Designing a nanobody against a Calditrichota transcriptional regulator

The target is a transcriptional regulator from Calditrichota: MHRNTTYQQKNLDFIYRQMARLNNPAEIGKLFEALFTPAELEDLAARWEILKRLHRGDTQRKIAGELHLGLCKITRGSKELKKEGSVVKEILNCKE

The starting nanobody, numbered sequentially along its chain: EVQLVESGGGLVQAGGSLRLSCVASGITLNGYLLAWYRQPPGNERDWVATINSYGTSYADSVKGRFTVSRDNAKNTLYLQMNSLEPEDTATYYCWDLRYNIWGQGTLVTVSS

All structures and outcomes here are computed rather than measured, with each effect judged by scoring a predicted interface.

1. Q: What does Tyr32→Pro/Asn52→Thr do to the starting nanobody? A: This candidate ranks far lower. Tyr32 in CDR1 originally rests against target Glu42 and hydrogen-bonds to it through its backbone, while Asn52 in CDR2 bonds to the backbone of target Leu67 and His68. The candidate cannot be placed reliably, but proline's missing amide hydrogen and threonine's shorter reach could disrupt both sites.

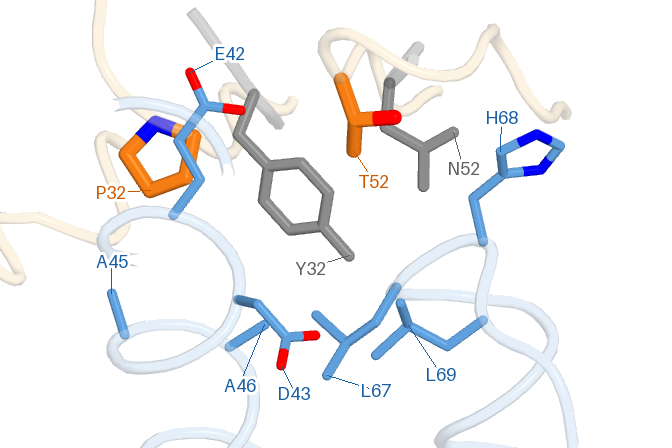
Tyr32→Pro/Asn52→Thr near target Glu42, Leu67 and His68, with old side chains gray, new ones orange and target residues blue. Each close-up shows one of several predicted models, with close polar atoms joined by dashes; a bond that most other predictions lack is treated as absent in the text.

2. Q: How does Tyr32→Met/Arg98→Leu fare? A: It is predicted to boost binding and becomes the best design so far. Met32 only grazes target Glu42, without the earlier hydrogen bond. In CDR3, Leu98 brushes target Glu42 and Ala45 as arginine did, and also reaches target Leu41. A nonpolar side chain may suit that patch, although such light contacts do not explain the gain well.

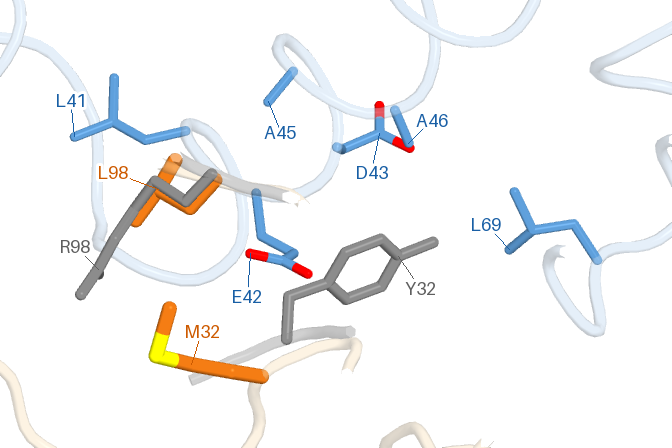
Tyr32→Met/Arg98→Leu beside target Leu41, Glu42 and Ala45.

3. Q: With those edits kept, what follows from Leu97→Phe/Leu98→Thr? A: The pair is predicted to be severely damaging. Binder Leu97 lies against Ala45, Ala46 and Glu49 on a target helix, with Leu98 alongside. No dependable arrangement emerges for the candidate. Phenylalanine may be too bulky there, and threonine offers less nonpolar surface.

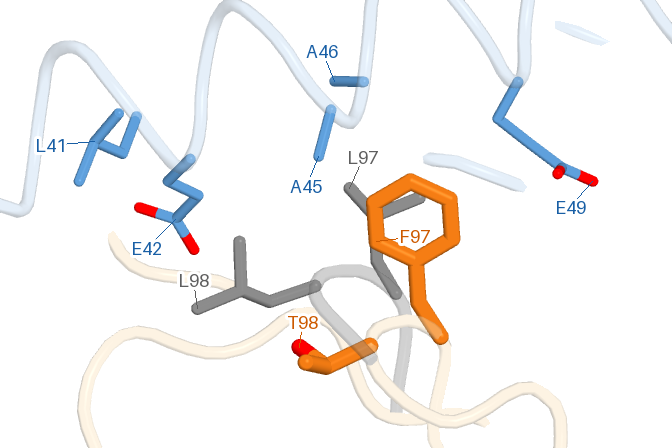
Leu97→Phe/Leu98→Thr with target Leu41, Ala45, Ala46 and Glu49.

4. Q: What happens with Tyr54→Glu/Gly55→Lys in CDR2? A: The candidate is inferior by the score. Tyr54 leaned on target Leu69, whereas glutamate, a poor match for leucine, finds no lasting partner. Lys55 presses against target His68, and new hydrogen bonds appear elsewhere, but those from binder Trp47 and Asn52 to the backbone of target Glu66 and Leu67 disappear.

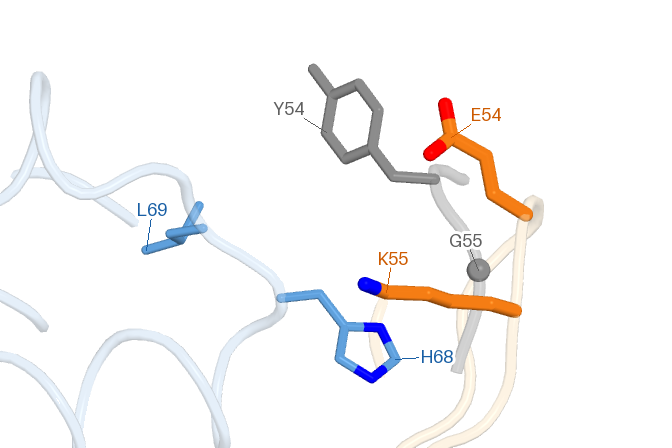
Tyr54→Glu/Gly55→Lys near target His68 and Leu69.

5. Q: How does the complex respond to Leu33→Met/Thr50→Lys? A: These edits are predicted to destabilize it greatly. Both original binder residues touch target Leu67, and Thr50 hydrogen-bonds to the backbone of target Glu66. The new contacts are uncertain, though a long, charged lysine plausibly fits badly in threonine's place.

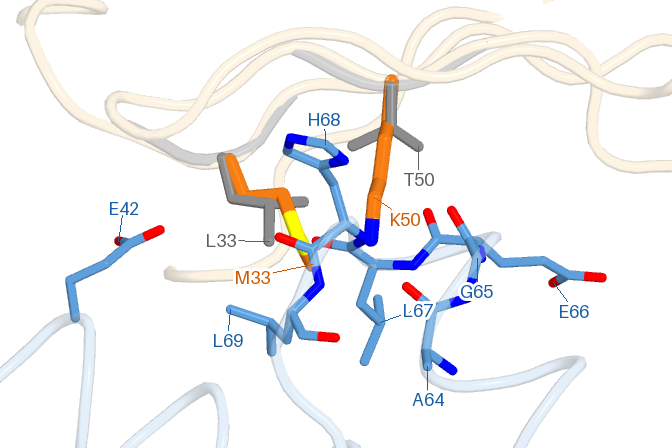
Leu33→Met/Thr50→Lys overlaid on the earlier design's pose, near target Glu42, Glu66 and Leu67.

6. Q: Where does Gly55→Ser/Trp95→Gly rank? A: It ranks far lower than the best design so far. Trp95 in CDR3 spans target Glu49 and Leu67, while binder Gly55 merely skims target His68. Removing the large ring probably leaves a cavity, but no trustworthy placement shows this, and serine may contribute too.

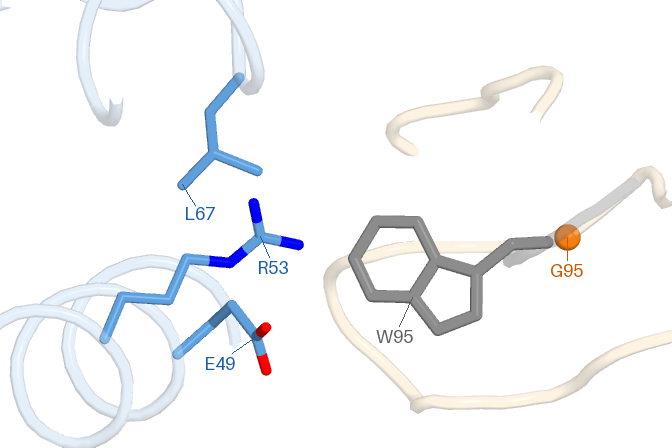
Trp95→Gly overlaid on the earlier design's pose, with target Glu49, Arg53 and Leu67.

7. Q: What is the effect of Gly55→Phe/Leu98→Phe? A: It is predicted to diminish binding sharply. Both binder positions made only light contact, Gly55 with target His68 and Leu98 with the helix around target Glu42. The rings might crowd the interface or reshape the loops, but the modelled complex is too uncertain to say.

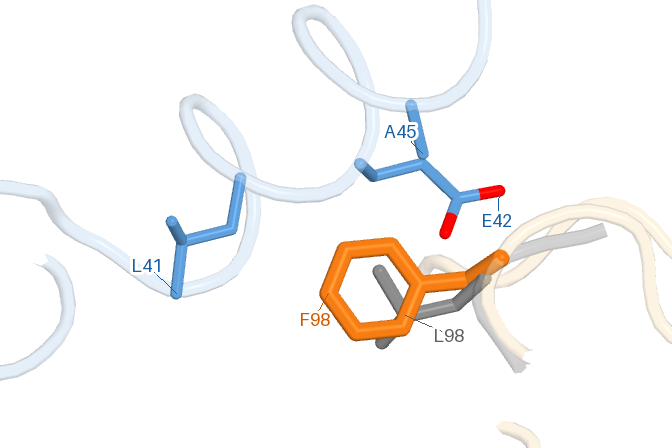
Leu98→Phe overlaid on the earlier design's pose, beside target Leu41, Glu42 and Ala45.

8. Q: What about Ser57→Thr/Leu97→Val? A: By the score, it is far inferior. Thr57 in CDR2 stays against target His68 but lacks serine's hydrogen bond to the backbone of target Gly65. Val97 keeps target Glu49 and loses target Ala45 and Ala46. Even conservative edits can remove contacts that depend on reach and shape.

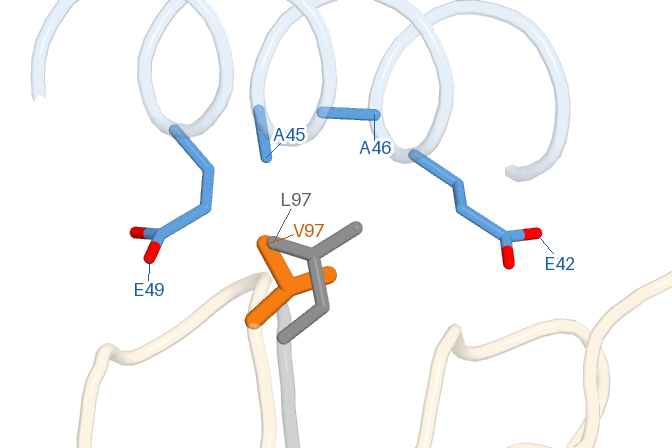
Leu97→Val facing target Ala45, Ala46 and Glu49.

9. Q: What comes of Leu33→Thr/Ser53→Arg? A: The pair is predicted to stabilize the complex, giving a new best design so far. Thr33 gives up leucine's contact with target Leu67, keeps its backbone hydrogen bond to target Glu42 and also bonds there through its side chain. Where serine had no steady partner, binder Arg53 forms a salt bridge with target Asp43, despite the like charge of target Lys73 nearby. Binder Leu98 also settles against target Leu41. Both edits appear to complement this acidic patch, so neither gets sole credit.

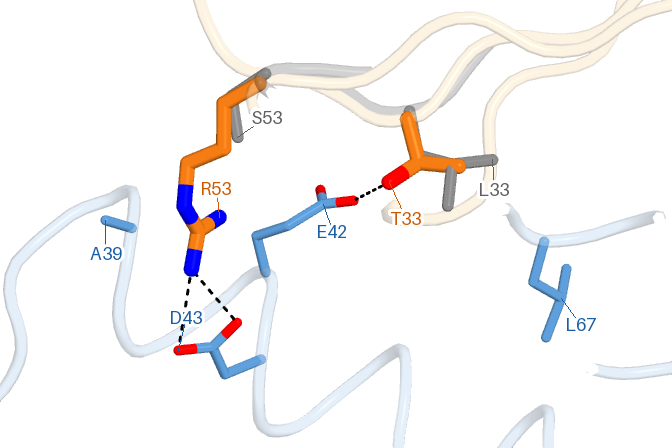
Leu33→Thr/Ser53→Arg with target Glu42, Asp43 and Leu67.

10. Q: On that new background, how does Gly55→Pro/Leu97→Ile do? A: It ranks far lower. Pro55 gains a backbone hydrogen bond to target His68, but binder Thr50 loses its packing against target Glu66 and Leu67, and binder Asn52 its bond to that leucine's backbone. Ile97 trades target Ala45 for Glu42. A stiffer loop, different branching or both may be responsible.

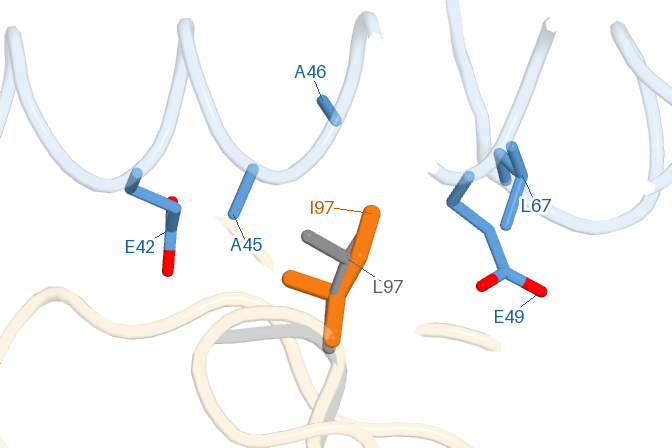
Leu97→Ile among target Glu42, Ala45, Ala46 and Glu49.

11. Q: What does Gly55→Ser/Ser57→Thr change? A: It is predicted to diminish binding. Ser55 hydrogen-bonds to target His68, but Thr57 again lacks the bond to target Gly65, and binder Thr50 and Asn52 lose contacts with target Leu67. The new bond apparently cannot repay those losses.

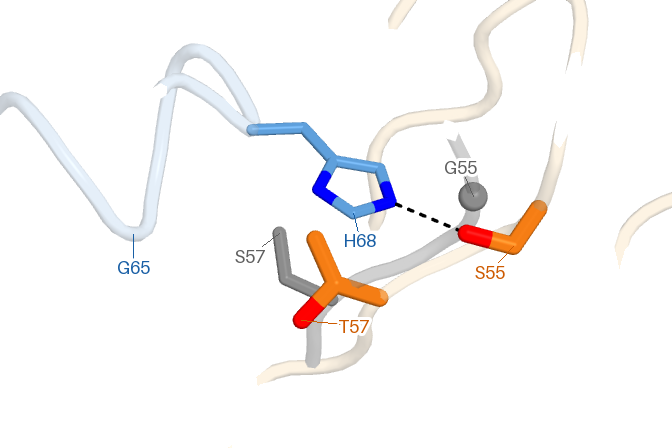
Gly55→Ser/Ser57→Thr beside target Gly65 and His68.

12. Q: How does Ser57→Tyr/Asn100→Val compare? A: This candidate is inferior by the score. Tyr57 touches target His68 without bonding to target Gly65, while Val100 in CDR3 only brushes target Glu49 and Lys52. Binder Arg53 gains a salt bridge to target Glu42, yet binder Thr50 and Asn52 again lose contacts with target Leu67, which may matter more.

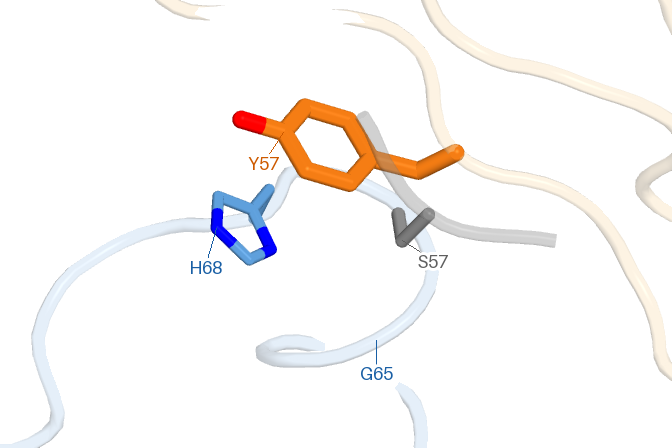
Ser57→Tyr near target Gly65 and His68.

13. Q: What results from Arg53→Gly/Gly55→Arg in the binder? A: The exchange is predicted to be highly damaging. The salt bridge to target Asp43 vanishes, and Arg55 lies against target His68. Binder Tyr54, Thr56 and Ser57 all lose contacts with the target's His68–Leu69 loop. Net charge is unchanged, suggesting that arginine's location matters.

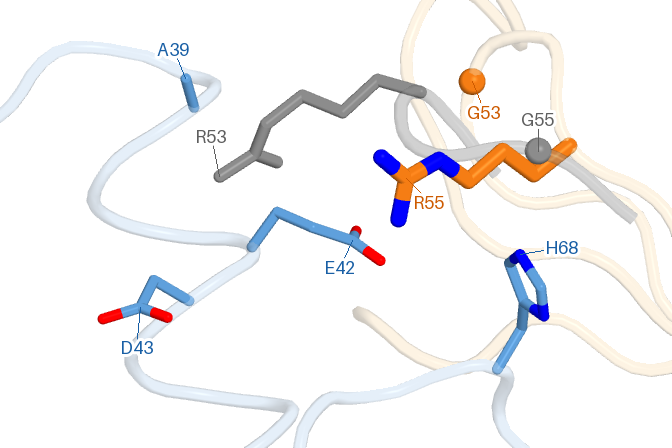
Arg53→Gly/Gly55→Arg with target Glu42, Asp43 and His68.

14. Q: And binder Arg53→Tyr/Tyr54→Phe? A: It ranks much lower. Tyr53 has no charge to pair with target Asp43 and makes no persistent contact. Phe54 leaves target Leu69 and only grazes target His68. Either loss could contribute.

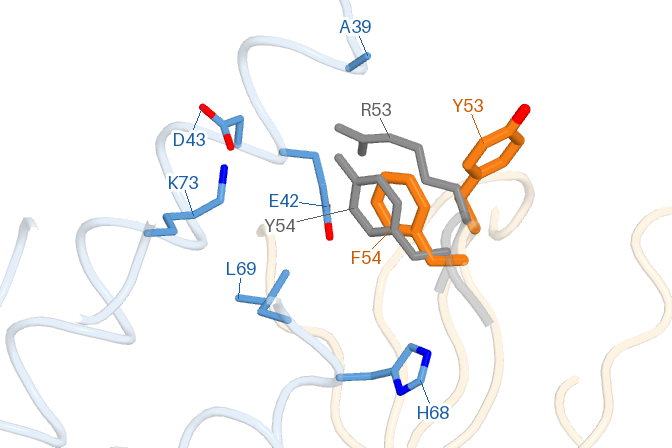
Arg53→Tyr/Tyr54→Phe near target Asp43, His68 and Leu69.

15. Q: How is Asn52→Gln/Leu98→Phe judged? A: It is predicted to destabilize the complex. Phe98 sits more fully against target Leu41, Glu42 and Ala45. However, the longer Gln52 bonds to the target backbone at His68 but no longer at Leu67, and binder Tyr54 slips off target Leu69. Extra helix contact seems not to offset a poorer CDR2 fit.

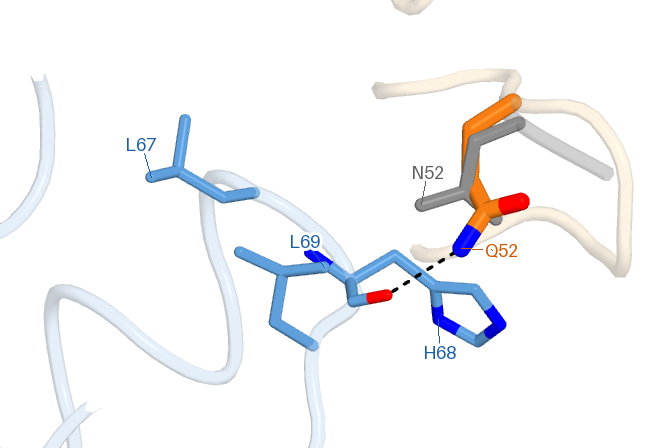
Asn52→Gln beside target Leu67, His68 and Leu69.

16. Q: What does Thr50→Ser/Asn52→Pro bring? A: The result is far inferior by the score. Ser50 retains the hydrogen bond to target Glu66 but, lacking threonine's methyl group, loses the packing there and against target Leu67. Pro52 cannot donate asparagine's hydrogen bonds. Binder Arg53, Tyr54 and Thr56 also lose contacts, suggesting a wider disturbance of CDR2.

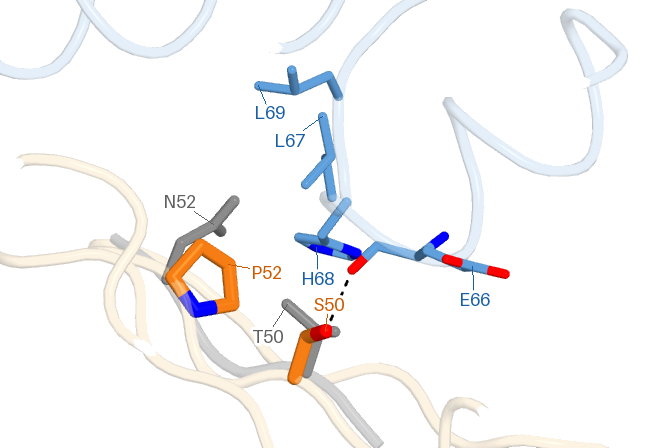
Thr50→Ser/Asn52→Pro along target Glu66, Leu67, His68 and Leu69.

17. Q: Where does Thr33→Arg/Ser57→Asn stand? A: It ranks lower. Arg33 forms a salt bridge with target Asp43 but gives up threonine's hydrogen bonds to target Glu42. Asn57 preserves serine's contacts, while binder Thr50 shifts its packing from target Glu66 and Leu67 to His68. A small polar residue may fit position 33 better, though the paired edits leave this open.

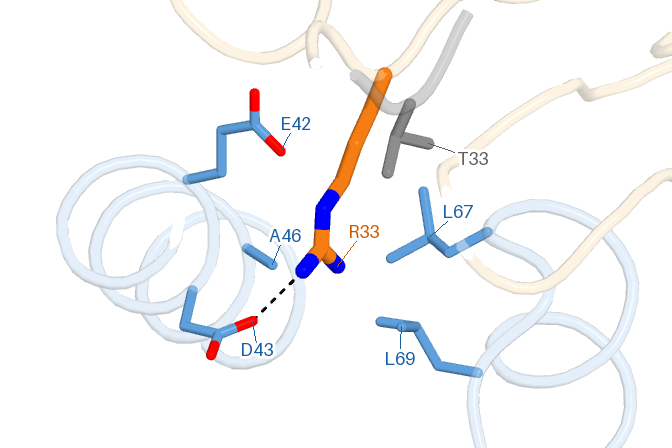
Thr33→Arg near target Glu42, Asp43 and Ala46.

18. Q: How does Leu97→Ser/Asn100→Pro affect the design? A: It is predicted to diminish binding greatly. Ser97 hydrogen-bonds to target Glu42 but no longer covers target Ala45, Ala46 and Glu49, and binder Leu98 loses its hold on target Leu41. Pro100 makes only faint contact. Lost nonpolar packing is a likely cause, and proline may also distort CDR3.

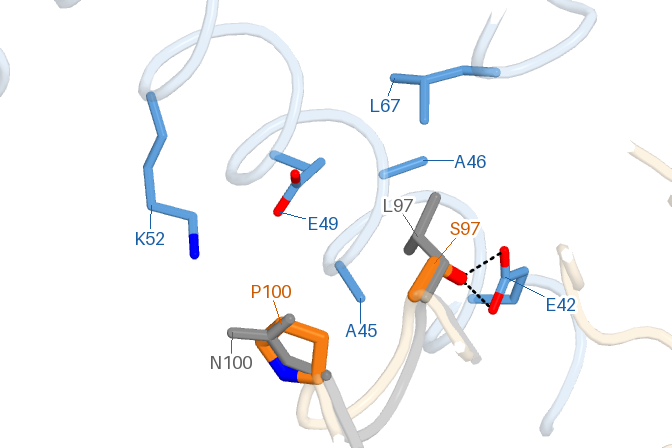
Leu97→Ser/Asn100→Pro with target Glu42, Ala45, Ala46, Glu49 and Lys52.

19. Q: What happens with Tyr54→Thr/Leu97→Trp? A: These edits are predicted to be strongly damaging. They replace the binder's ring on target Leu69 and its leucine on target Ala45, Ala46 and Glu49. The candidate has no reliable placement, so it is only an inference that threonine is too short or tryptophan too large.

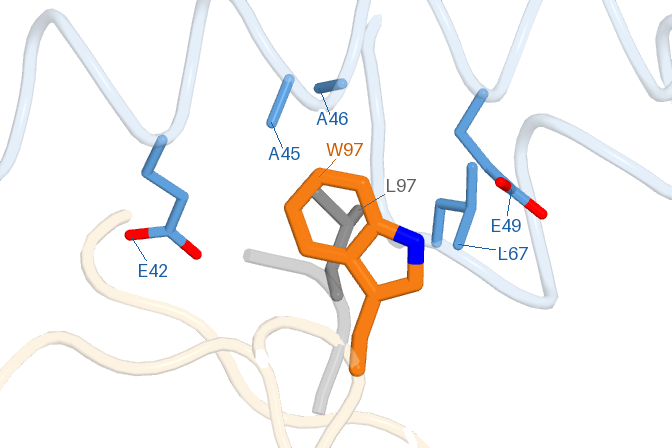
Leu97→Trp overlaid on the earlier design's pose or shown in place, near target Ala45, Ala46 and Glu49.

The best design overall is candidate 9, carrying Tyr32→Met/Leu33→Thr/Ser53→Arg/Arg98→Leu. It ranks higher than the start, and its interface is predicted with moderate confidence.

Its sequence is: EVQLVESGGGLVQAGGSLRLSCVASGITLNGMTLAWYRQPPGNERDWVATINRYGTSYADSVKGRFTVSRDNAKNTLYLQMNSLEPEDTATYYCWDLLYNIWGQGTLVTVSS

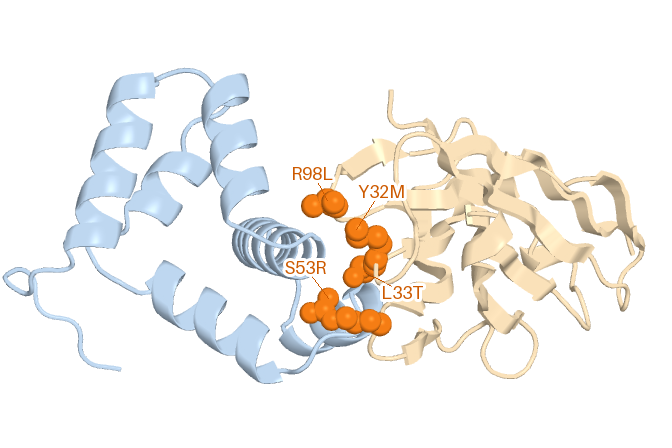
The whole final complex, with the target pale blue, the binder pale orange and side chains that differ from the start as orange spheres.

What does this target want from a binder? Because edits came in pairs, preferences at single positions are inferences. At the target's acidic Glu42 and Asp43, the predictions favor a small hydrogen-bonding residue at binder position 33 and a positive charge at 53, here threonine and arginine. Along the target helix they favor nonpolar binder side chains: Met32 on Glu42, Leu98 on Leu41, Leu97 over Ala45 and Ala46, and the broad Trp95 bridging Glu49 and Leu67.

Along target Gly65 to Leu69, the predictions favor short polar binder residues that bond to the target backbone, namely Thr50, Asn52 and Ser57, together with glycine at 55 and Tyr54 against target Leu69. Binder Tyr37, Trp47 and Thr56 hydrogen-bond to target Arg53, Glu66 and His68 respectively, but were never varied.

The predictions argue against resizing or rebranching binder Leu97, removing Trp95, replacing Gly55, introducing loop prolines, or gaining a new contact at the expense of CDR2's fit along the target backbone.